# Substitutions in a minibinder against an SRPBCC family protein

The target, an SRPBCC family protein from Alphaproteobacteria: MDVERTIDIKAPVQDVWAILSDIPGYPRWNRSMQLTLDEEGRDYVAFAVPATTKEGKPYQWRLTGKLSPFREPEQVSWRLGVTGFMLLIMVIDLVPQGGDTRARFQLHLKGLMALFGRRALVGLLAVPIAGALRDLKRAAEGGEGRLRPKAVGKARIKKPRRRFR

The starting 74-residue binder: NKQELKEKQRLLRFPQIFYKYLKKQIKSGKLKSERERRRIEKDKRSLKEFIKEAKKDVKATEKEVKAEEAAENQ

Here is the predicted structure of the unmutated complex.
């Protein structure tokens, strides 16, 4: 484990989970990093860290990766990079604290380039990690998890499959 | 300021290393599938664009630092 940041959120764990588990919704609350579902499938994600030039022009770096199955209601995790060379594992855990939530964002760096690129990668990601937790806290304490009904499952009813004969 | 400049320079190092690695992987011909190749090429192009813009941002920050130093010496 190479980086860990935590934040205490004054919201029930279920409200925080509703925000955290809604990957398509990340652009609405997370200003510090972007995570989107890749066109190639449900298990693939594009991870990006936005930046802005002095002139105000947006730019970003991005990597593709794989989203791990959720451990509801407590963990979202994804992996970036290339096995053997550099594998970055990013994990957000939720821990109930009475009626509130503690969120932990962990980064694990593995592979050969971990020995040579660790400080640069930690320096690149430590601020965005802390920022994402603050953005999550702001969204959860602002009631965003209570305003996101789970109508999507019903609204995404596929057309009935034709018979396979 | 000077600290901001050093931090921007430090943040360029990993993207530059990873960009060179992705170029080698694509050039090697050892990628398993065309889908994997396309994915890695998208990542490489994104890193190249980031490095290009980050270098411009570093240069703009260097000019600001030099201008601030010149003004303070007057």
């Amino acid at each position: 484990m190479d980086v860990e940041r935590t934040i205490d959120i004054k919201a029930p764990v279920q409200d925080v989970w509703a925000i955290l588990s809604d990957i398509p919704g990340y652009p609405r609350w997370n200003r510090s990093m972007q995570l989107t579902l890749d066109e190639e499938g449900r298990d693939y994600v594009a991870f990006a860290v936005p930046a802005t030039t002095k002139e105000g022009k947006p730019y970003q770096w991005r990597l593709t990766g794989k989203l791990s199955p959720f451990r509801e209601p407590e963990q979202v995790s994804w992996r970036l990079g290339v096995t053997g060379f550099m594998l970055l594992i990013m994990v957000i855990d939720l821990v109930p604290q009475g009626g509130d939530t503690r969120a932990r964002f962990q980064l694990h760096l593995k592979g050969l380039m971990a020995l040579f690129g660790r400080r640069a990668l930690v320096g690149l990601l430590a601020v965005p990690i802390a920022g994402a937790l603050r953005d999550l806290k702001r969204a959860a304490e602002g009631g965003e998890g209570r305003l996101r009904p789970k109508a999507v499952g019903k609204a995404r009813i596929k057309k009935p499959r034709r018979r396979f004969r | 300021n000077k600290q901001e400049l050093k931090e921007k320079q430090r943040l360029l190092r990993f993207p530059q290393i990873f960009y060179k690695y992705l170029k080698k992987q694509i050039k090697s011909g050892k990628l398993k599938s065309e889908r994997e190749r396309r994915r890695i090429e998208k990542d490489k192009r994104s890193l190249k664009e980031f490095i290009k813009e980050a270098k411009k941002d570093v240069k703009a920050t260097e000019k600001e630092v030099k201008a601030e130093e010149a003004a303070e010496n007057q």

The binder's first helix lies against a hydrophobic patch that includes target Val82, Phe85, Met86 and Ala120. Its second follows the target strand from Tyr59 to Thr64 and reaches the loop bearing target Lys54.

All structures and binding effects here are computed rather than measured, and may be mistaken. Each candidate is made from, and compared with, the reference: the best design so far. Residues belong to the binder unless marked as the target's.

## Valine in place of Phe14, glutamine in place of Asp43, methionine in place of Phe50

Phe14 touches target Met86, Ala120 and Leu121, Asp43 hydrogen-bonds to target Thr64, and Phe50 covers target Tyr59 to Trp61. Do these substitutions improve recognition?

Yes, predicted recognition improves greatly, and this becomes the reference. Val14 meets target Trp61 and Met86, Gln43 adds a hydrogen bond to target Arg62's backbone, and Met50 lies against target Trp61 and Arg62. The helices may seat better, but no single substitution can be credited.

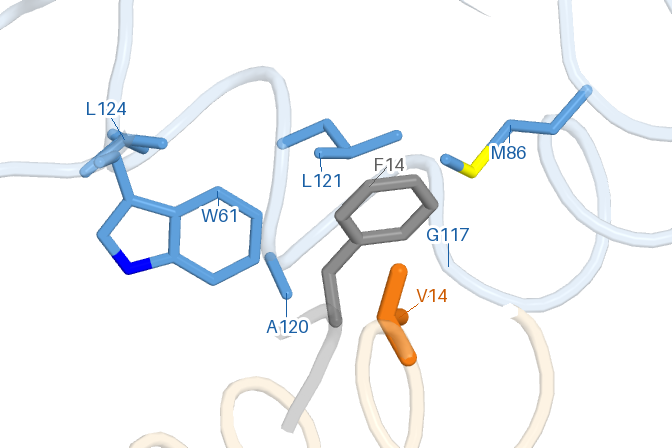
Valine (orange) in place of Phe14 (gray), with target residues including Trp61, Met86 and Ala120 in blue. The close-ups each come from a single predicted structure, whose polar contacts are dashed; the text goes by what most predictions agree on, which may be fewer bonds.

## Phenylalanine in place of Met50

Met50 rests on target Trp61 and Arg62. Does restoring phenylalanine make the design bind better?

No, it is predicted to bind worse. The ring regains target Tyr59 and Gln60 but leaves Arg62. With these neighbours, flexible methionine may fit more easily.

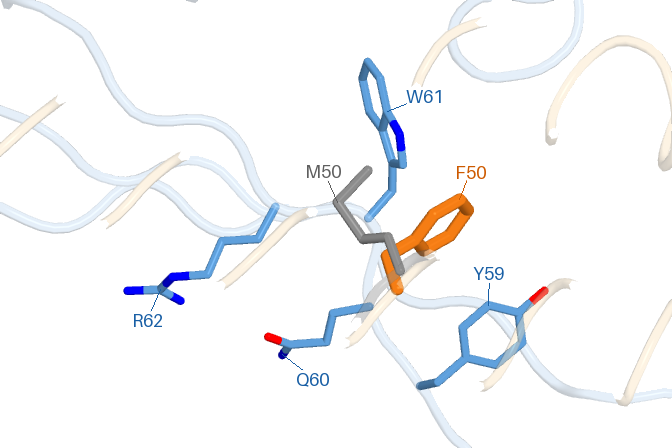
Phenylalanine in place of Met50, beside target Tyr59 to Arg62.

## Alanine in place of Asp57

Asp57 touches target Thr53 and hydrogen-bonds to target Lys54's backbone. What does alanine do to complex formation?

Complex formation is predicted to be strongly disfavoured. Ala57 only grazes target Thr53, and both the hydrogen bond and Glu4's salt bridge to target Lys54 disappear. Aspartate probably anchors this loop.

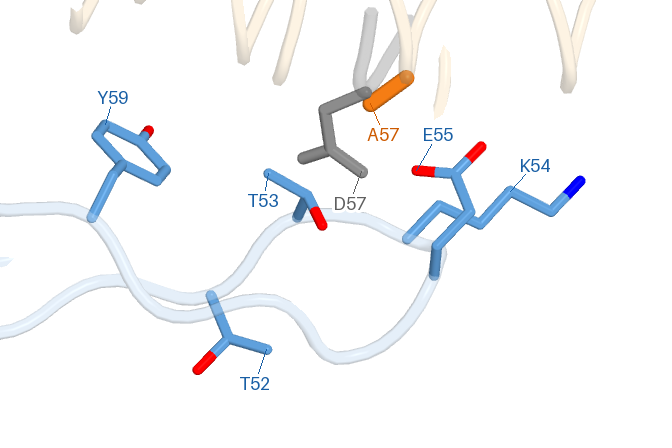
Alanine in place of Asp57, near target Thr53 and Lys54.

## Methionine in place of Glu4, tryptophan in place of Arg13, lysine in place of Met50

Glu4 pairs with target Lys54, Arg13 brushes target Phe116, and Met50 contacts target Trp61 and Arg62. Is recognition improved?

No, predicted recognition worsens sharply. No reliable bound arrangement emerges, so contacts cannot explain why. Removing a salt bridge and putting charge at a packing position are both plausible costs.

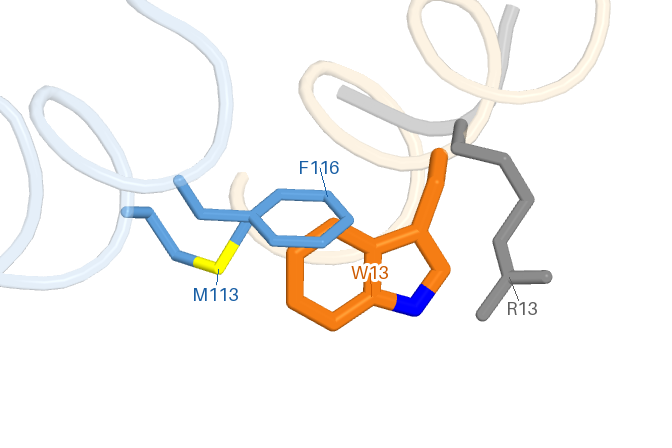
Tryptophan in place of Arg13, overlaid on the reference's pose near target Met113 and Phe116.

## Tryptophan in place of Met50

Met50 still lies against target Trp61 and Arg62. Does tryptophan bind better here?

No, modelled binding weakens. Trp50 reaches target Tyr59, Trp61 and Leu124, but Leu11 and Pro15 lose target Trp61, and Gln43 loses a hydrogen bond to target Thr64. The bulky ring may displace its neighbours.

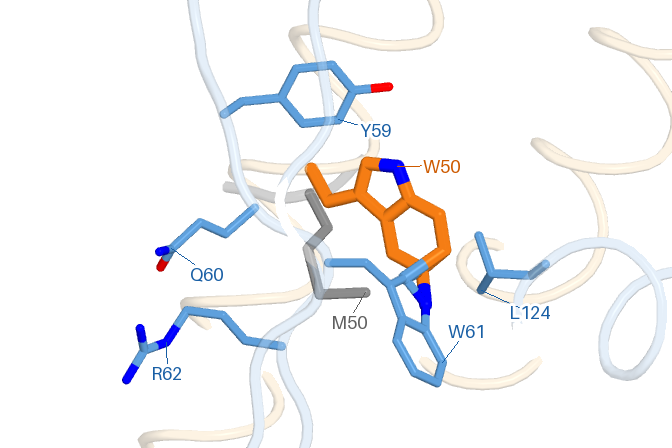
Tryptophan in place of Met50, among target Tyr59, Trp61 and Leu124.

## Asparagine in place of Pro15

Pro15, in the first helix, leans on target Trp61. How does asparagine affect complex formation?

Complex formation is predicted to be favoured, making this the reference. Asn15 scarcely reaches target Trp61, but Arg13 and Val14 gain target Phe116, and Phe18 gains target Leu63, while Leu11 loses some packing. Proline lacks a backbone amide hydrogen, so replacing it may let the helix settle.

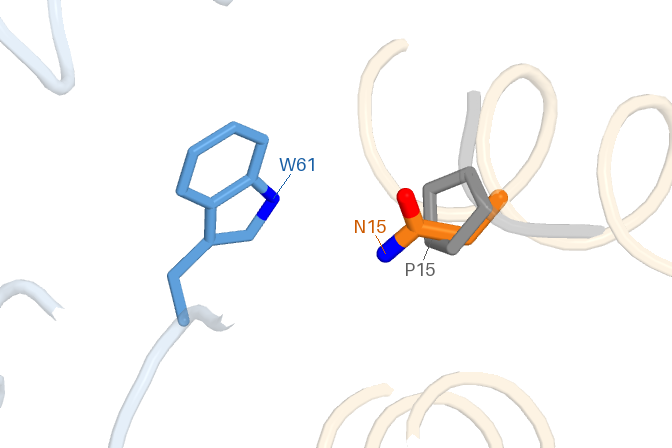
Asparagine in place of Pro15, beside target Trp61.

## Isoleucine in place of Gln3, histidine in place of Lys8, serine in place of Glu64

Gln3 and Lys8 skim target Arg119 and Lys54 respectively, while Glu64 forms a salt bridge with that lysine. Does this candidate recognise the target better?

No, predicted recognition worsens. Ile3 and His8 make no lasting contact, and Ser64 merely brushes target Glu55. The lost charge pair is a likely contributor.

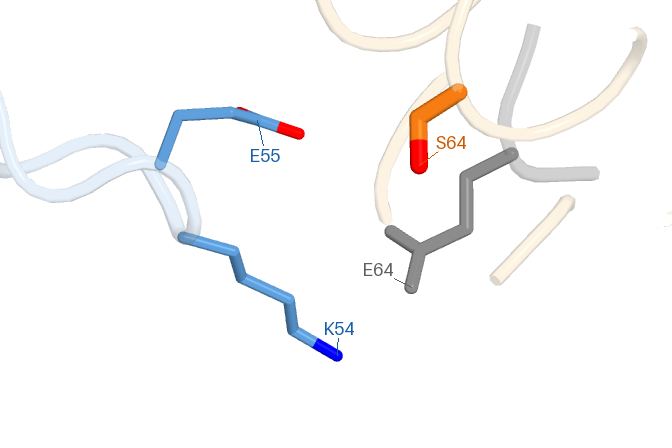
Serine in place of Glu64, near target Lys54 and Glu55.

## Valine in place of Asn15, methionine in place of Ile40, asparagine in place of Lys42

Asn15 lightly touches target Trp61, Ile40 target Val82, and Lys42 target Ala46 and Thr64. Does binding go up?

No, it is predicted to fall. Val15 presses against target Trp61, Met40 and Asn42 find no stable partner, and Glu36 loses its hydrogen bond to target Tyr44. The contacts do not single out a cause.

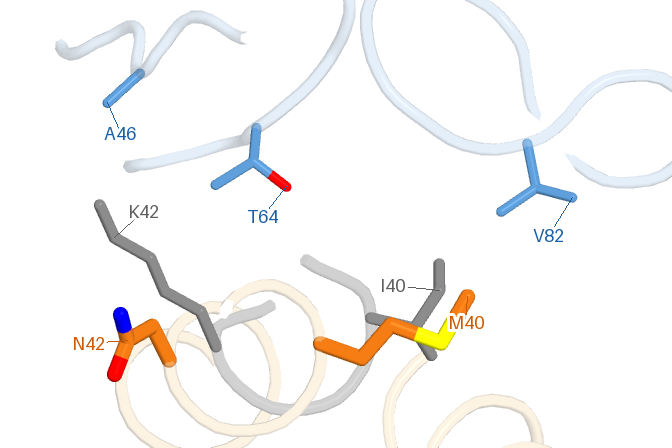
Asparagine in place of Lys42 and methionine in place of Ile40, near target Ala46, Thr64 and Val82.

## Glutamine in place of Arg38, arginine in place of Lys42, phenylalanine in place of Asp57

Arg38 pairs with target Glu40, Lys42 grazes target Ala46 and Thr64, and Asp57 holds target Lys54's backbone. What happens to complex formation?

It is predicted to be disfavoured. Gln38 loses the salt bridge, though Arg42 gains one with target Asp38. Phe57 touches target Thr53 and Lys54 but, like alanine, cannot supply the hydrogen bond, which probably matters.

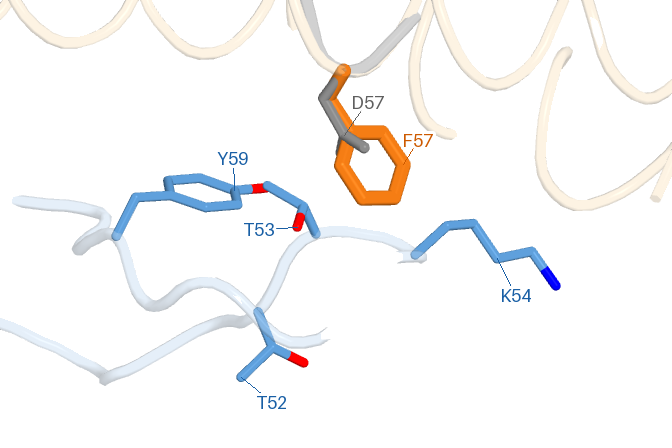
Phenylalanine in place of Asp57, beside target Thr53 and Lys54.

## Lysine in place of Arg10, glutamine in place of Glu36, valine in place of Ala60

Arg10 contacts target Phe116 and Ala120, Glu36 hydrogen-bonds to target Tyr44, and Ala60 meets target Glu55. Do these substitutions confer improved recognition?

No, computed recognition declines. Lys10 adds a hydrogen bond to target Phe116's backbone, and Val60 reaches target Lys54. However, Gln36 and Gln43 lose hydrogen bonds to target Tyr44 and Arg62 respectively, perhaps outweighing those gains.

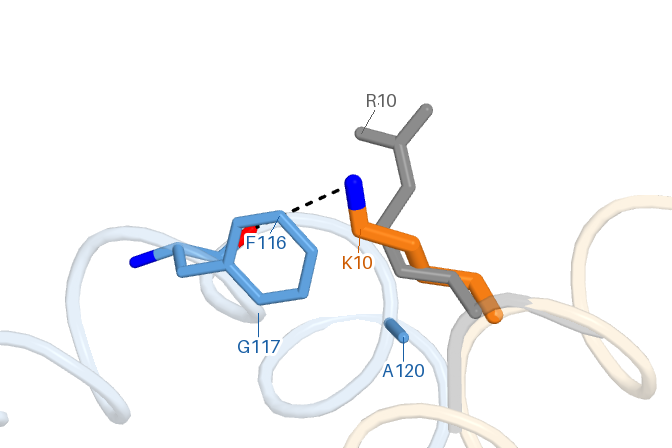
Lysine in place of Arg10, near target Phe116 and Ala120.

## Tryptophan in place of Phe18, lysine in place of Arg35, tyrosine in place of Thr61

Phe18 nestles among target Leu63, Val82, Phe85 and Met86, Arg35 rests on target Tyr44, and Thr61 skims target Lys54. Does this candidate bind better?

No, predicted binding is far worse. Trp18 adds target Gly81, Lys35 shifts to target Glu40, and Tyr61 leans on target Lys54. Meanwhile Tyr21 loses target Phe85 and Glu4 loses its salt bridge, suggesting that the larger rings crowd existing contacts.

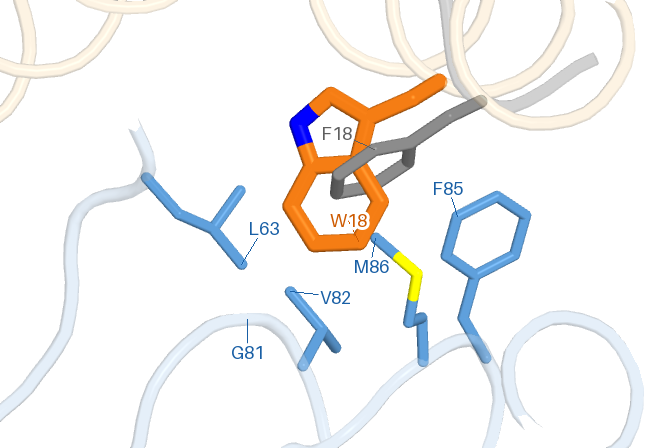
Tryptophan in place of Phe18, among target Leu63, Val82, Phe85 and Met86.

## Asparagine in place of Gln3, lysine in place of Arg39, leucine in place of Met50

Gln3 brushes target Arg119, Arg39 hydrogen-bonds to target Thr64 and Gly81, and Met50 contacts target Trp61 and Arg62. How does complex formation respond?

It is predicted to be strongly disfavoured, with no dependable bound structure to inspect. Lysine may be unable to reproduce arginine's branching hydrogen bonds, though the other substitutions could contribute.

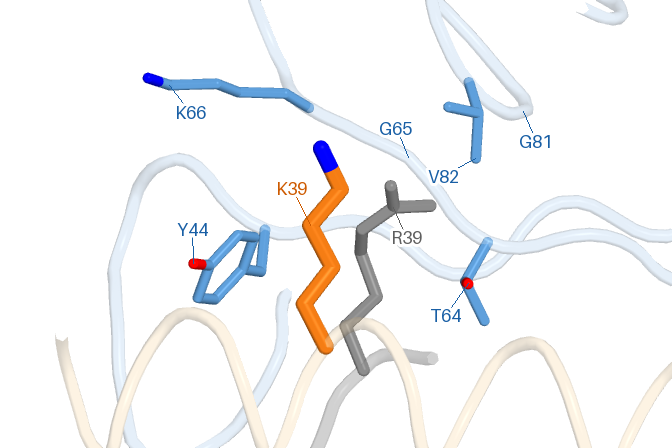
Lysine in place of Arg39, with target Tyr44, Thr64 and Gly81.

## Glutamate in place of Arg35, arginine in place of Glu53, lysine in place of Ala60

Arg35 touches target Tyr44, Glu53 grazes target Lys57, and Ala60 meets target Glu55. Do these charge changes improve recognition?

No, predicted recognition is essentially unaffected, and the reference stays. Glu35 and Lys60 keep the same partners, while Arg53 gains target Tyr59. These positions may tolerate varied charges, or the effects may cancel.

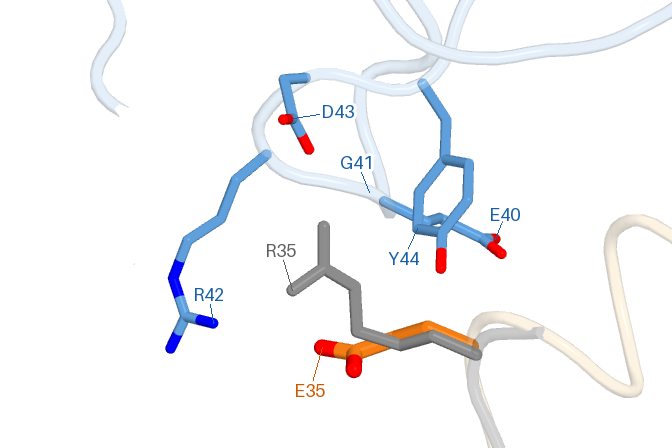
Glutamate in place of Arg35, near target Glu40 and Tyr44.

## Aspartate in place of Glu7, valine in place of Tyr21, tyrosine in place of Arg38

Glu7 skims target Arg119 and Ala120, Tyr21 rests on target Phe85, and Arg38 pairs with target Glu40. Does binding strengthen?

No, it is expected to weaken. Asp7 gains a salt bridge to target Arg119 and Val21 retains target Phe85, but Tyr38 forfeits its charge pair. That loss, or the smaller side chain at position 21, may be responsible.

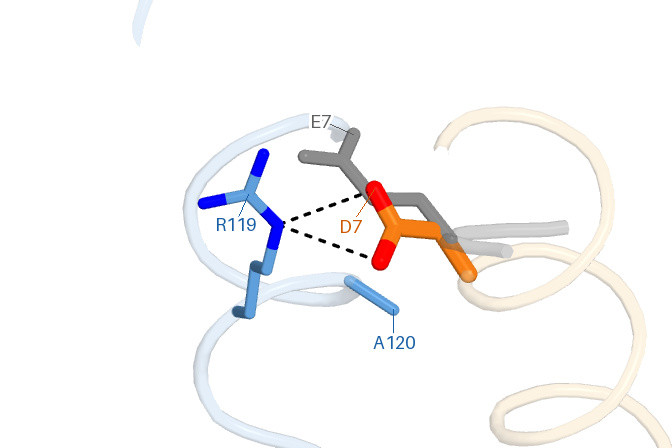
Aspartate in place of Glu7, beside target Arg119 and Ala120.

## Tyrosine in place of Phe18, lysine in place of Arg35, phenylalanine in place of Met50

Phe18 occupies the hydrophobic patch, Arg35 touches target Tyr44, and Met50 meets target Trp61 and Arg62. What is the effect on complex formation?

It is predicted to stay about the same, so the reference stands. Tyr18 loses target Leu63, Lys35 keeps its partner, and Phe50 covers target Tyr59 and Trp61. Asn15 gains a hydrogen bond to that tryptophan. Phenylalanine's cost at position 50 apparently depends on its surroundings.

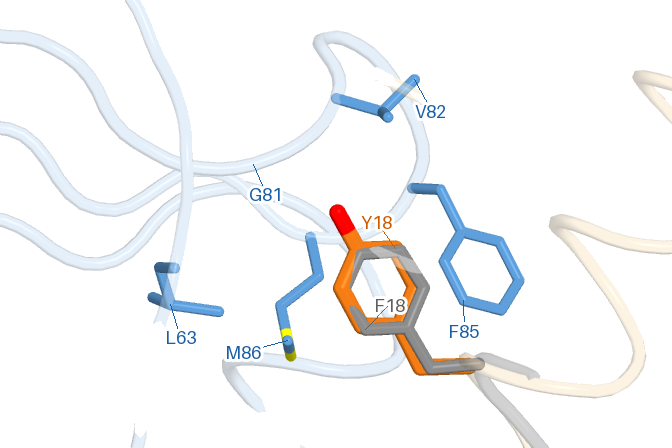
Tyrosine in place of Phe18, near target Leu63, Val82, Phe85 and Met86.

## Glutamine in place of Lys8, tyrosine in place of Arg38, isoleucine in place of Thr61

Lys8 and Thr61 hardly reach target Lys54, while Arg38 pairs with target Glu40. Does recognition improve?

No, modelled recognition worsens. Ile61 settles against target Lys54, but Gln8 and Tyr38 lack steady partners. Suspicion again falls on the lost salt bridge, although it is not tested alone.

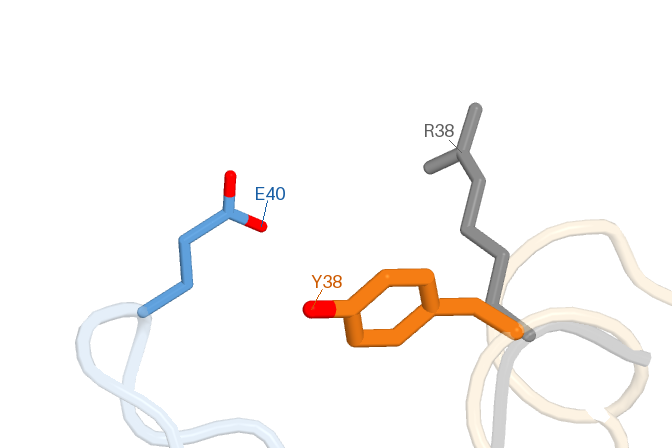
Tyrosine in place of Arg38, with target Glu40.

## Aspartate in place of Gln43, phenylalanine in place of Met50, tyrosine in place of Glu53

Gln43 hydrogen-bonds to target Arg62 and Thr64, Met50 contacts target Trp61 and Arg62, and Glu53 brushes target Lys57. Does this combination bind better?

Yes, predicted binding goes up, and this becomes the reference. Asp43 keeps the bonds to target Thr64, Phe50 covers target Tyr59 and Trp61, and Tyr53 lies against target Lys57 and Tyr59. Asn15 also hydrogen-bonds to target Trp61. The two new rings may cooperate around target Tyr59, which could explain why phenylalanine alone does not help.

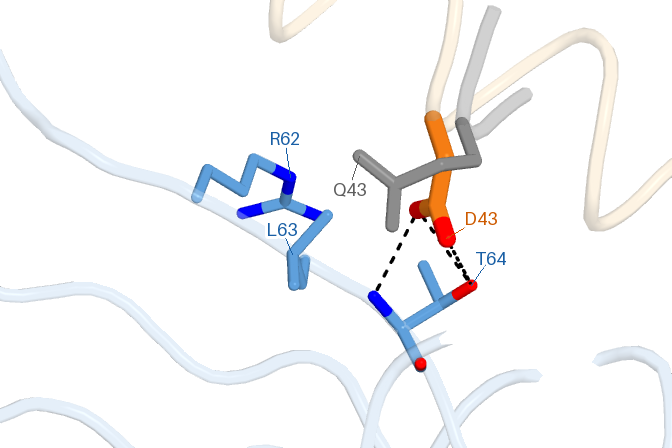
Aspartate in place of Gln43, beside target Arg62, Leu63 and Thr64.

## Histidine in place of Phe18

Phe18 touches target Leu63, Val82, Phe85 and Met86. What does histidine do to complex formation?

It is predicted to leave complex formation about the same, and the reference keeps phenylalanine. His18 retains all those partners except target Val82, suggesting that a smaller flat ring suffices.

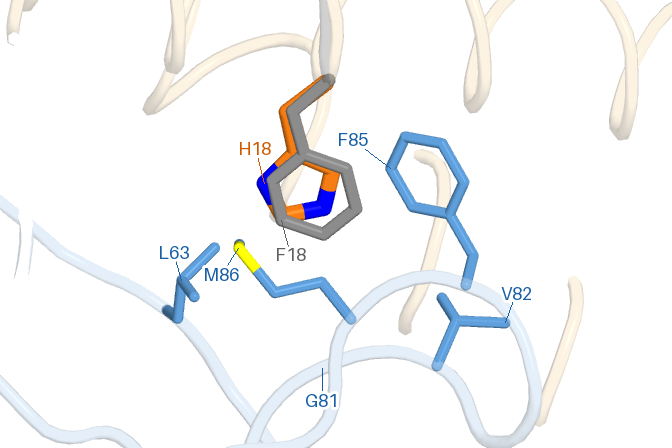
Histidine in place of Phe18, among target Leu63, Phe85 and Met86.

## The resulting design and what the target wants

The best design overall: NKQELKEKQRLLRVNQIFYKYLKKQIKSGKLKSERERRRIEKDKRSLKEFIKYAKKDVKATEKEVKAEEAAENQ

It has valine in place of Phe14, asparagine in place of Pro15 and tyrosine in place of Glu53. Its interface is modelled with confidence, and its predicted binding is far better than the starting design's.

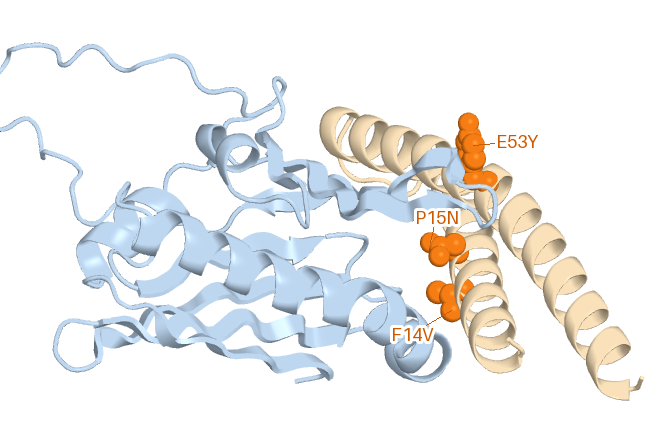
The final complex, with the target pale blue, the binder pale orange and side chains that differ from the start as orange spheres.

The predictions favour polar anchors along the second helix. The clearest is Asp57, which holds target Lys54's backbone. Arg39 and either aspartate or glutamine at position 43 hydrogen-bond to target Thr64. Salt bridges from Arg38 to target Glu40, and from Glu4 and Glu64 to target Lys54, also seem worth keeping, though the evidence for all but Asp57 comes from combined substitutions.

For packing, the predictions favour Val14 beside asparagine rather than proline at position 15, and a modest ring at position 18 against target Phe85 and Met86. Over target Tyr59 and Trp61 they favour Phe50 accompanied by Tyr53 and Asp43, whereas methionine does better in the earlier setting with Glu53 and Gln43. They argue against tryptophan at position 50, possibly also at 18, and against trading a hydrogen-bond anchor or salt bridge for extra bulk.